Engineer: What is the target, and where does the binder sit?

Analyst: It is a carrier domain-containing protein from Actinomycetes. The binder, a nanobody, lies mainly along its C-terminal helix. All structures and outcomes here are computed predictions, not measurements.

Engineer: The target sequence is: MADDRQPWQLKIDKEAPSMTEPATAVPVPEPDDVLTGLRDALTDVLDADDLAKIDVGAVDARTPLLSLPVDSLALMELMTRIEDRFRVYIPEDRAYAFTTVGEVVDYVRDKAAAKAARKQG

The starting nanobody is: EVKLVESGGGLVQPGGSLRLSCAASGFTVSGTLMGWYRQTPGKQRDLVADISRGDDIGYGDSVKGRFTISRDNTKNTVYLQMNSLKPEDTAVYYCAAVRLEHGFIIYWGQGTQVTVSS

The predicted pose of the binder on its target:
Amino acid sequence: MADDRQPWQLKIDKEAPSMTEPATAVPVPEPDDVLTGLRDALTDVLDADDLAKIDVGAVDARTPLLSLPVDSLALMELMTRIEDRFRVYIPEDRAYAFTTVGEVVDYVRDKAAAKAARKQG
Amino acid sequence: EVKLVESGGGLVQPGGSLRLSCAASGFTVSGTLMGWYRQTPGKQRDLVADISRGDDIGYGDSVKGRFTISRDNTKNTVYLQMNSLKPEDTAVYYCAAVRLEHGFIIYWGQGTQVTVSS
Repeated sequence: MADDRQPWQLKIDKEAPSMTEPATAVPVPEPDDVLTGLRDALTDVLDADDLAKIDVGAVDARTPLLSLPVDSLALMELMTRIEDRFRVYIPEDRAYAFTTVGEVVDYVRDKAAAKAARKQG
Repeated sequence: EVKLVESGGGLVQPGGSLRLSCAASGFTVSGTLMGWYRQTPGKQRDLVADISRGDDIGYGDSVKGRFTISRDNTKNTVYLQMNSLKPEDTAVYYCAAVRLEHGFIIYWGQGTQVTVSS
């Protein structure tokens, strides 16, 4: 079978062409962890009036960022909090290019995975 | 089963170009963080370029502006266009697929040798 194994399957030198073995795990946050971090950041960044306009608990991967009461300054603060929490870098031009919450989640997870992949090389 | 097959390596003079291909099977490249890494003997693999599920592209500092990663989802293939090659680009180039569906797993291809030499 393909791999049904967990985070420790990182190999460098000798690989099986049709199958890959687990390697030492490096923390890559799960989708729900990133989503929780984003909800926490929204709660921290938005003032009471804006926070009252949304149900933060209902924010999920399909939520369009434009549906949130987040202007340019709030967006950058939101991204800064996400950067700090997950130890990733989000360039300003990339922050403005996200369209859904799910894209932010995927970006964070991909960057964490890329960092882990470099360290296992 | 996951499989990555690199091709396109070879010997080239400084200033020349090569295009590497990584044909993938067992998964779709469009839903996967794909990358190119290179390694010289006795050293760790260095990131050359990667492309995320959202088409975010990253390059290593030494290749930025000279190399271009791309993906053709209809052929399930990732490419590395290498221009203005220098002797220090000599290495074995590996395609990598980082899959996150069941944790964190990196699949590597067999590697293809690139040699830049007069």

Numbering runs sequentially along each chain, without an antibody scheme. Binder S52, in CDR2, rests against target D110. After S52T, does the nanobody bind more or less avidly?

Analyst: More avidly, the prediction suggests. T52 still meets D110 in a shifted pose, perhaps steadied by its added methyl. This mutant becomes the incumbent, the base for further edits.

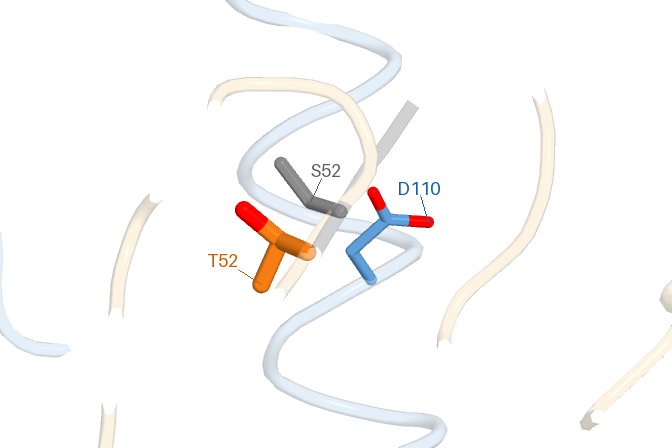
S52T beside target D110, with the old side chain gray, the new orange and target residues blue. These views use one predicted model apiece and draw its polar contacts as dashes; the discussion ignores those that don't recur across predictions.

Engineer: In CDR3, V98 grazes target A113 and A117, while L100 contacts target V28, R109 and A113. What would you anticipate from V98L with L100Y?

Analyst: A large predicted decline, with no reliable pose. Leucine may crowd the helix, or tyrosine's hydroxyl may fit badly.

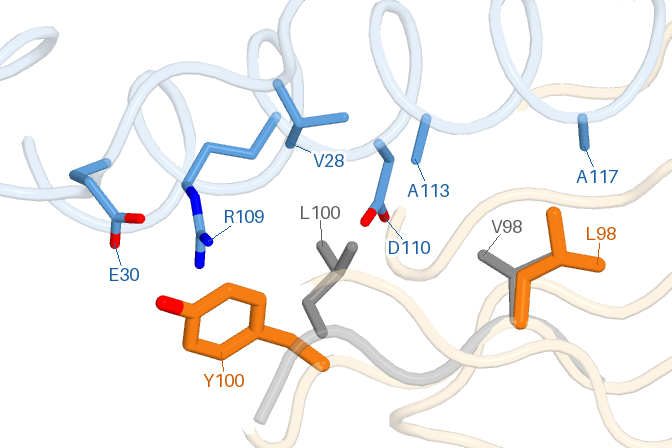
V98L and L100Y overlaid on the earlier pose, near target V28, R109, A113 and A117.

Engineer: L33, in CDR1, touches target A113 and A114. Does L33Y with L100D weaken binding?

Analyst: Yes, severely, in the prediction, and the placement is uncertain. A bulky ring and a charge beside nonpolar residues could each be responsible.

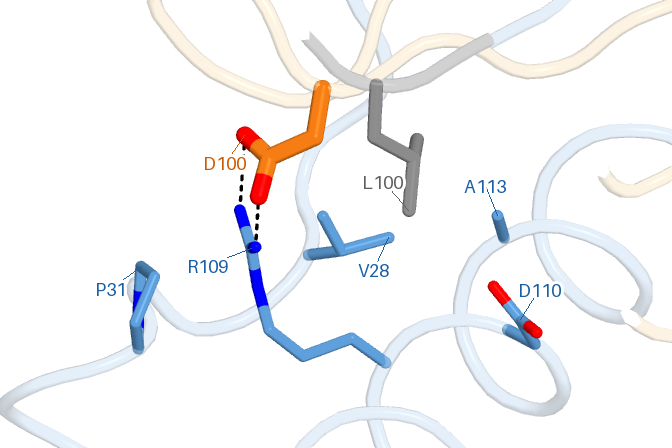
L100D near target V28, R109, D110 and A113.

Engineer: R53, in CDR2, forms salt bridges with target D106 and D110. F104, in CDR3, covers target V28, A113, A116 and A117. Would R53S with F104I tighten or loosen the grip?

Analyst: Loosen it, as modelled. In a shifted pose, S53 hydrogen-bonds to D110, and I104 keeps those neighbours except A117. The lost salt bridges are a plausible cause, though neither edit is isolated.

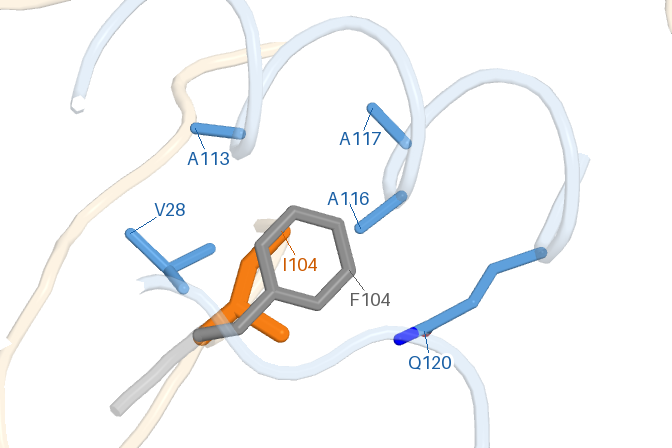
F104I near target V28, A113 and A116, with the old binder overlaid on the new pose.

Engineer: After R53Y alone, at that same acidic pair, is binding more or less avid?

Analyst: Far less, by prediction, and no dependable pose emerges. Tyrosine cannot form salt bridges, which suggests the positive charge matters.

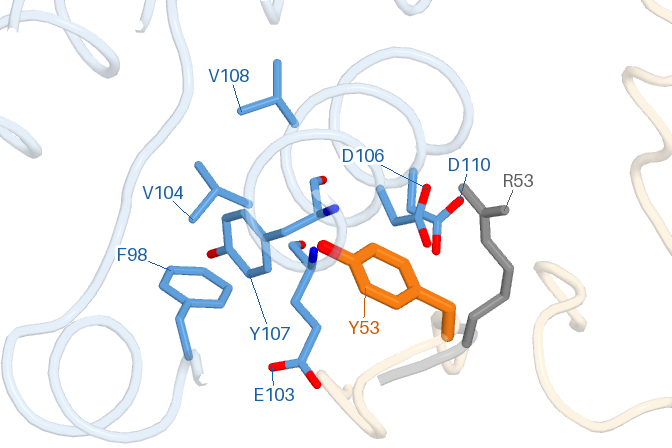
R53Y overlaid on the earlier pose, near target D106, Y107 and D110.

Engineer: What would you expect from F104W, over target V28 and the helix alanines?

Analyst: A steep computed decline, without a convincing pose. Tryptophan may be too large for that patch.

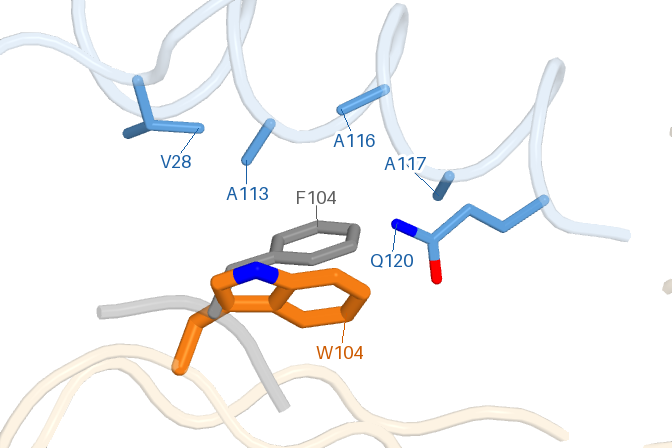
F104W overlaid on the earlier pose, near target V28, A113, A116 and A117.

Engineer: Binder L100 and F104 share target V28 and A113. Does L100Y with F104S weaken binding?

Analyst: Yes, predicted binding falls sharply, leaving the placement unresolved. Serine probably gives up nonpolar contact, though tyrosine may contribute.

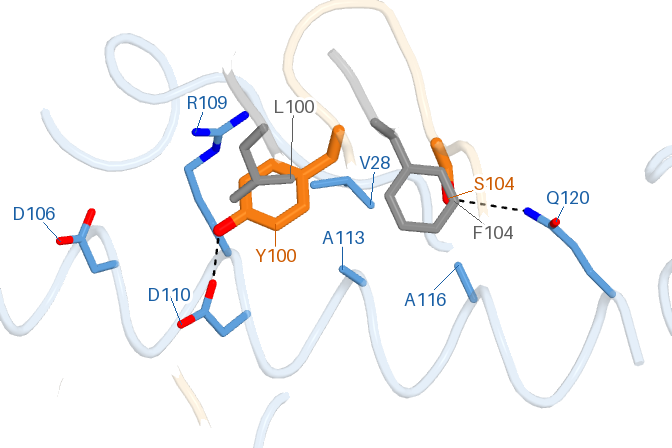
L100Y and F104S near target V28, R109, A113 and A116.

Engineer: L33 lies against target A113 and A114, and G54, in CDR2, only brushes target R94. Would L33F with G54L tighten or loosen the grip?

Analyst: Loosen it greatly, as computed, with no trustworthy pose. Either added bulk or the loss of glycine's flexibility could explain that.

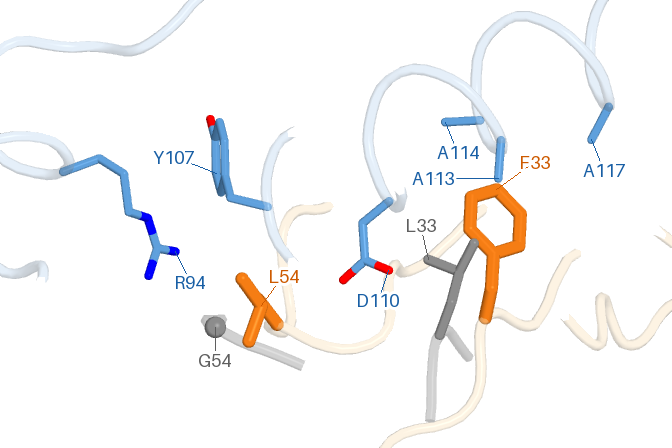
L33F and G54L near target R94, Y107, A113 and A114.

Engineer: G58, in CDR2, has no consistent target contact. After G58S plus L33I, beside those same alanines, is binding more or less avid?

Analyst: More avid, by prediction, and both edits join the incumbent. The pose moves: I33 meets target D110, S58 hydrogen-bonds to target K111, and binder T52 also reaches K111. Binder R53 loses packing against target D106 but keeps the salt bridge. The new hydrogen bond or isoleucine's shape may help.

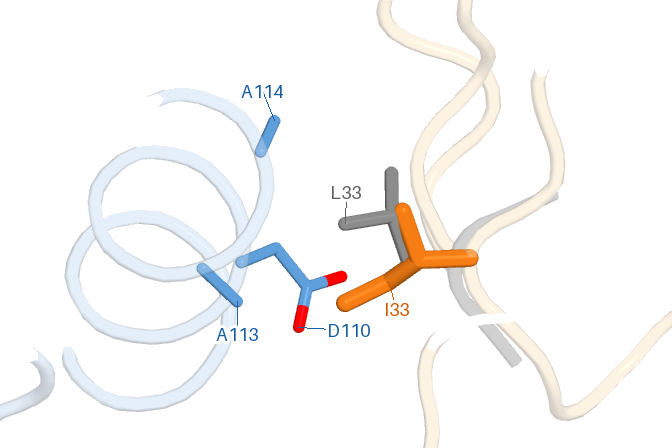
L33I near target D110, A113 and A114.

Engineer: D56, in CDR2, pairs with target R94 and touches target Y107, while R53 holds the acidic pair. What would you anticipate from R53S with D56I?

Analyst: A large modelled decline, with no settled pose. Removing complementary charges at both positions probably unmoors CDR2.

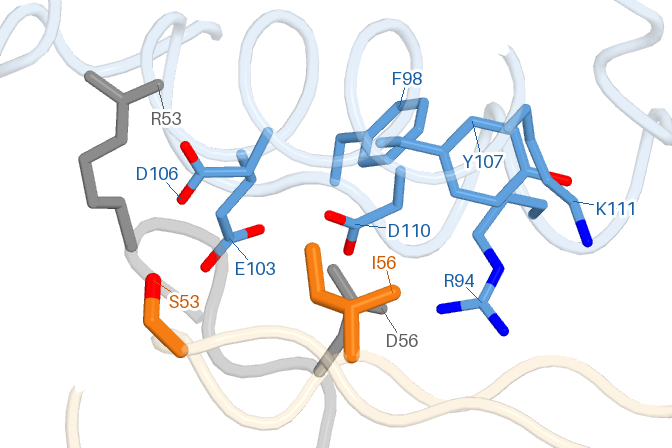
R53S and D56I near target R94, D106, Y107 and D110.

Engineer: V98 only skims target A113 and A117. Does V98S weaken binding?

Analyst: Yes, drastically, in the prediction, and no clear pose remains. Such light contacts don't explain it; valine may support CDR3's shape.

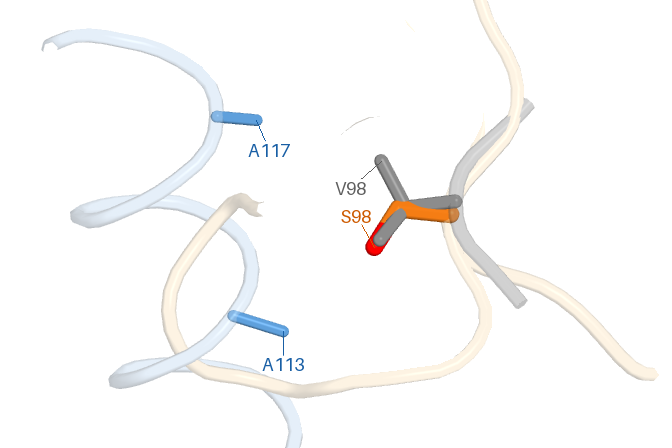
V98S overlaid on the earlier pose, near target A113 and A117.

Engineer: L100 now touches target R109 and A113, and F104 still covers target V28 and the alanines. Would L100F with F104I tighten or loosen the grip?

Analyst: Tighten it, as modelled, making this mutant the incumbent. In an adjusted pose, F100 spans target V28, R109, D110 and A113, while I104 meets target V28, A113 and A116. Binder V98 settles against target A117, and binder T52 leaves target K111. The smaller isoleucine may make room for the ring, but the credit can't be divided.

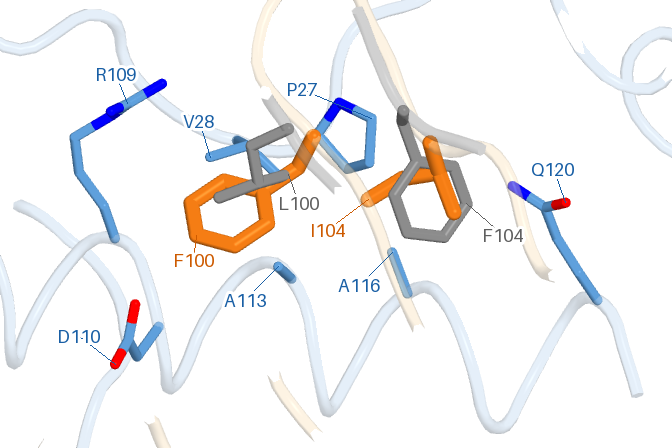
L100F and F104I near target V28, R109, D110 and A113, with the old binder overlaid on the new pose.

Engineer: On this incumbent, R53 and D56 retain their salt bridges. After R53S with D56I here, is binding more or less avid?

Analyst: Far less, by prediction, again without a credible pose. The revised CDR3 apparently cannot make up for those charges.

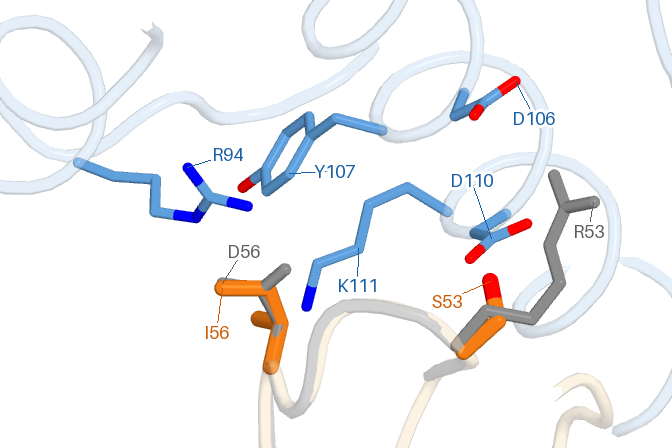
R53S and D56I overlaid on the earlier pose, near target R94, D106 and D110.

Engineer: T52 contacts target D110, and I105, in CDR3, contacts target M19. What would you expect from T52Q with I105V?

Analyst: A large computed decline. Q52 reaches target D110 and K111, but the pose shifts: binder R53 loses its backbone hydrogen bond to D110, and binder D56 its packing against target R94 and Y107. V105 merely grazes target E21. Longer glutamine may displace CDR2, and losing M19 may also cost.

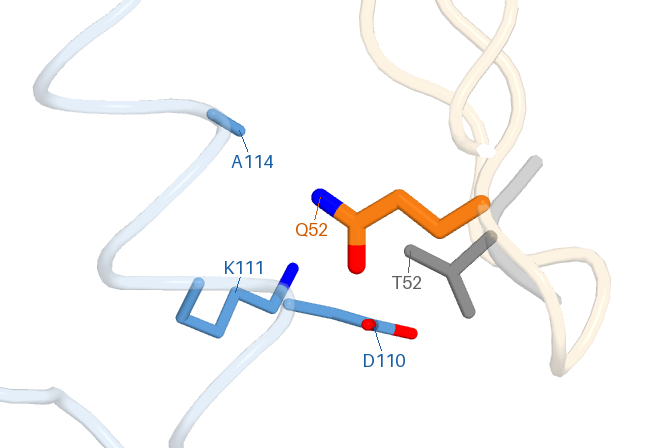
T52Q near target D110, K111 and A114.

Engineer: Next to I105 and its target M19 contact, binder I106 lies against target A117 and Q120. Does I105F with I106N weaken binding?

Analyst: Yes, greatly, as predicted. With the binder repositioned, F105 only brushes target M19 and E21. N106 touches A117 and hydrogen-bonds to its backbone, while binder F100 leaves target D110. That bond seemingly cannot repay the lost packing.

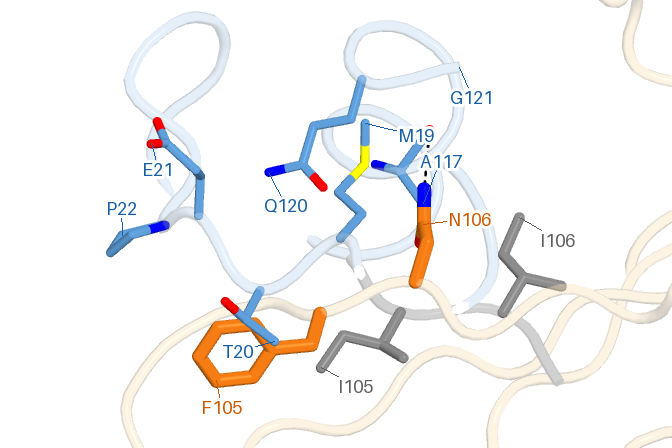
I105F and I106N near target M19, E21, A117 and Q120.

Engineer: I104 sits on target V28, A113 and A116. Would I104S tighten or loosen the grip?

Analyst: Loosen it sharply, as modelled. S104 keeps V28 and makes a backbone hydrogen bond with target V26, but leaves both alanines. The altered pose adds a salt bridge from binder R45 to target E21, yet nonpolar contact with the helix appears to matter more.

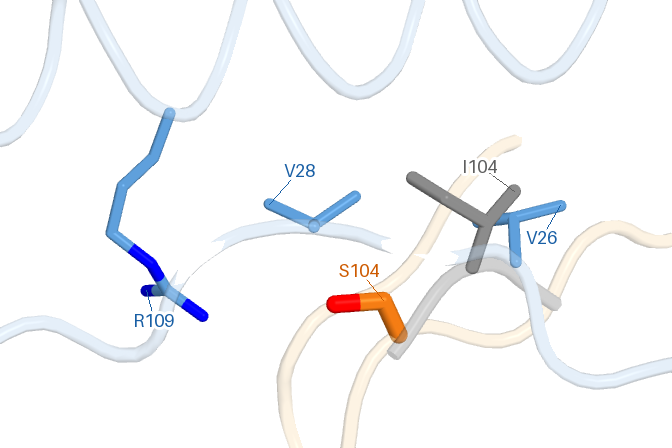
I104S near target V26, V28 and R109, with the old binder overlaid on the new pose.

Engineer: G54 skims target R94 and D110, and F100 covers target V28, R109, D110 and A113. After G54Q with F100D, is binding more or less avid?

Analyst: Far less, the prediction suggests. Q54 meets target D106 and D100 pairs with R109, but the ring's packing disappears. As the pose moves, binder R53 loses its D106 salt bridge and its backbone hydrogen bond and packing with D110. These losses probably outweigh the gains.

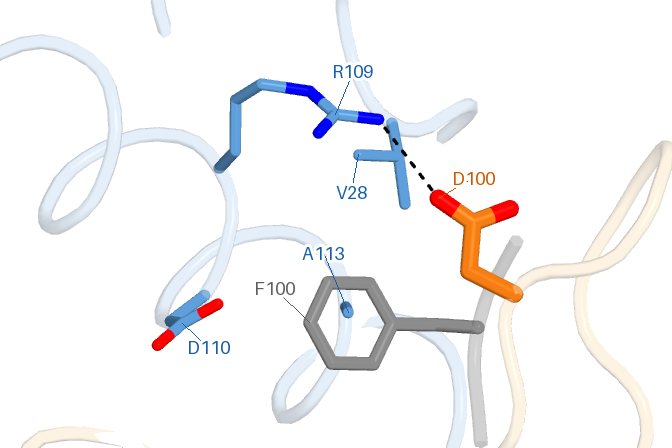
F100D near target V28, R109, D110 and A113.

Engineer: Which design ranks best overall?

Analyst: The one carrying L33I, S52T, G58S, L100F and F104I. Its predicted binding is far better than the start's, with moderate confidence in the interface.

Its sequence is: EVKLVESGGGLVQPGGSLRLSCAASGFTVSGTIMGWYRQTPGKQRDLVADITRGDDISYGDSVKGRFTISRDNTKNTVYLQMNSLKPEDTAVYYCAAVRFEHGIIIYWGQGTQVTVSS

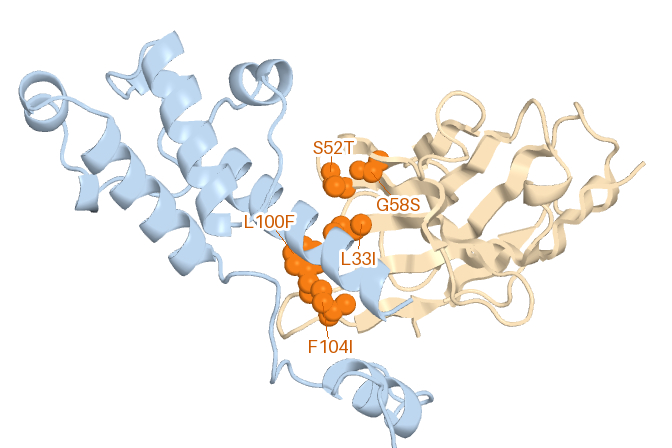
The final complex, with the target pale blue, the binder pale orange and side chains differing from the start as orange spheres.

Engineer: What does this target want from a binder?

Analyst: The predictions favor complementary charges in CDR2: R53 against target D106 and D110, and D56 against target R94. Nearby they favor compact side chains, with I33 and T52 on target D110 and S58 hydrogen-bonding to target K111. Binder Y37, L47 and D50 surround target R118.

In CDR3 they favor fitted nonpolar residues: V98, F100, I104 and I106 over target V28 and the helix alanines, and I105 on target M19. Many of these preferences rest on paired edits. The clearest things to avoid, from single edits, are trading the binder's R53 for tyrosine, putting serine at 98 or 104, and enlarging 104 to tryptophan.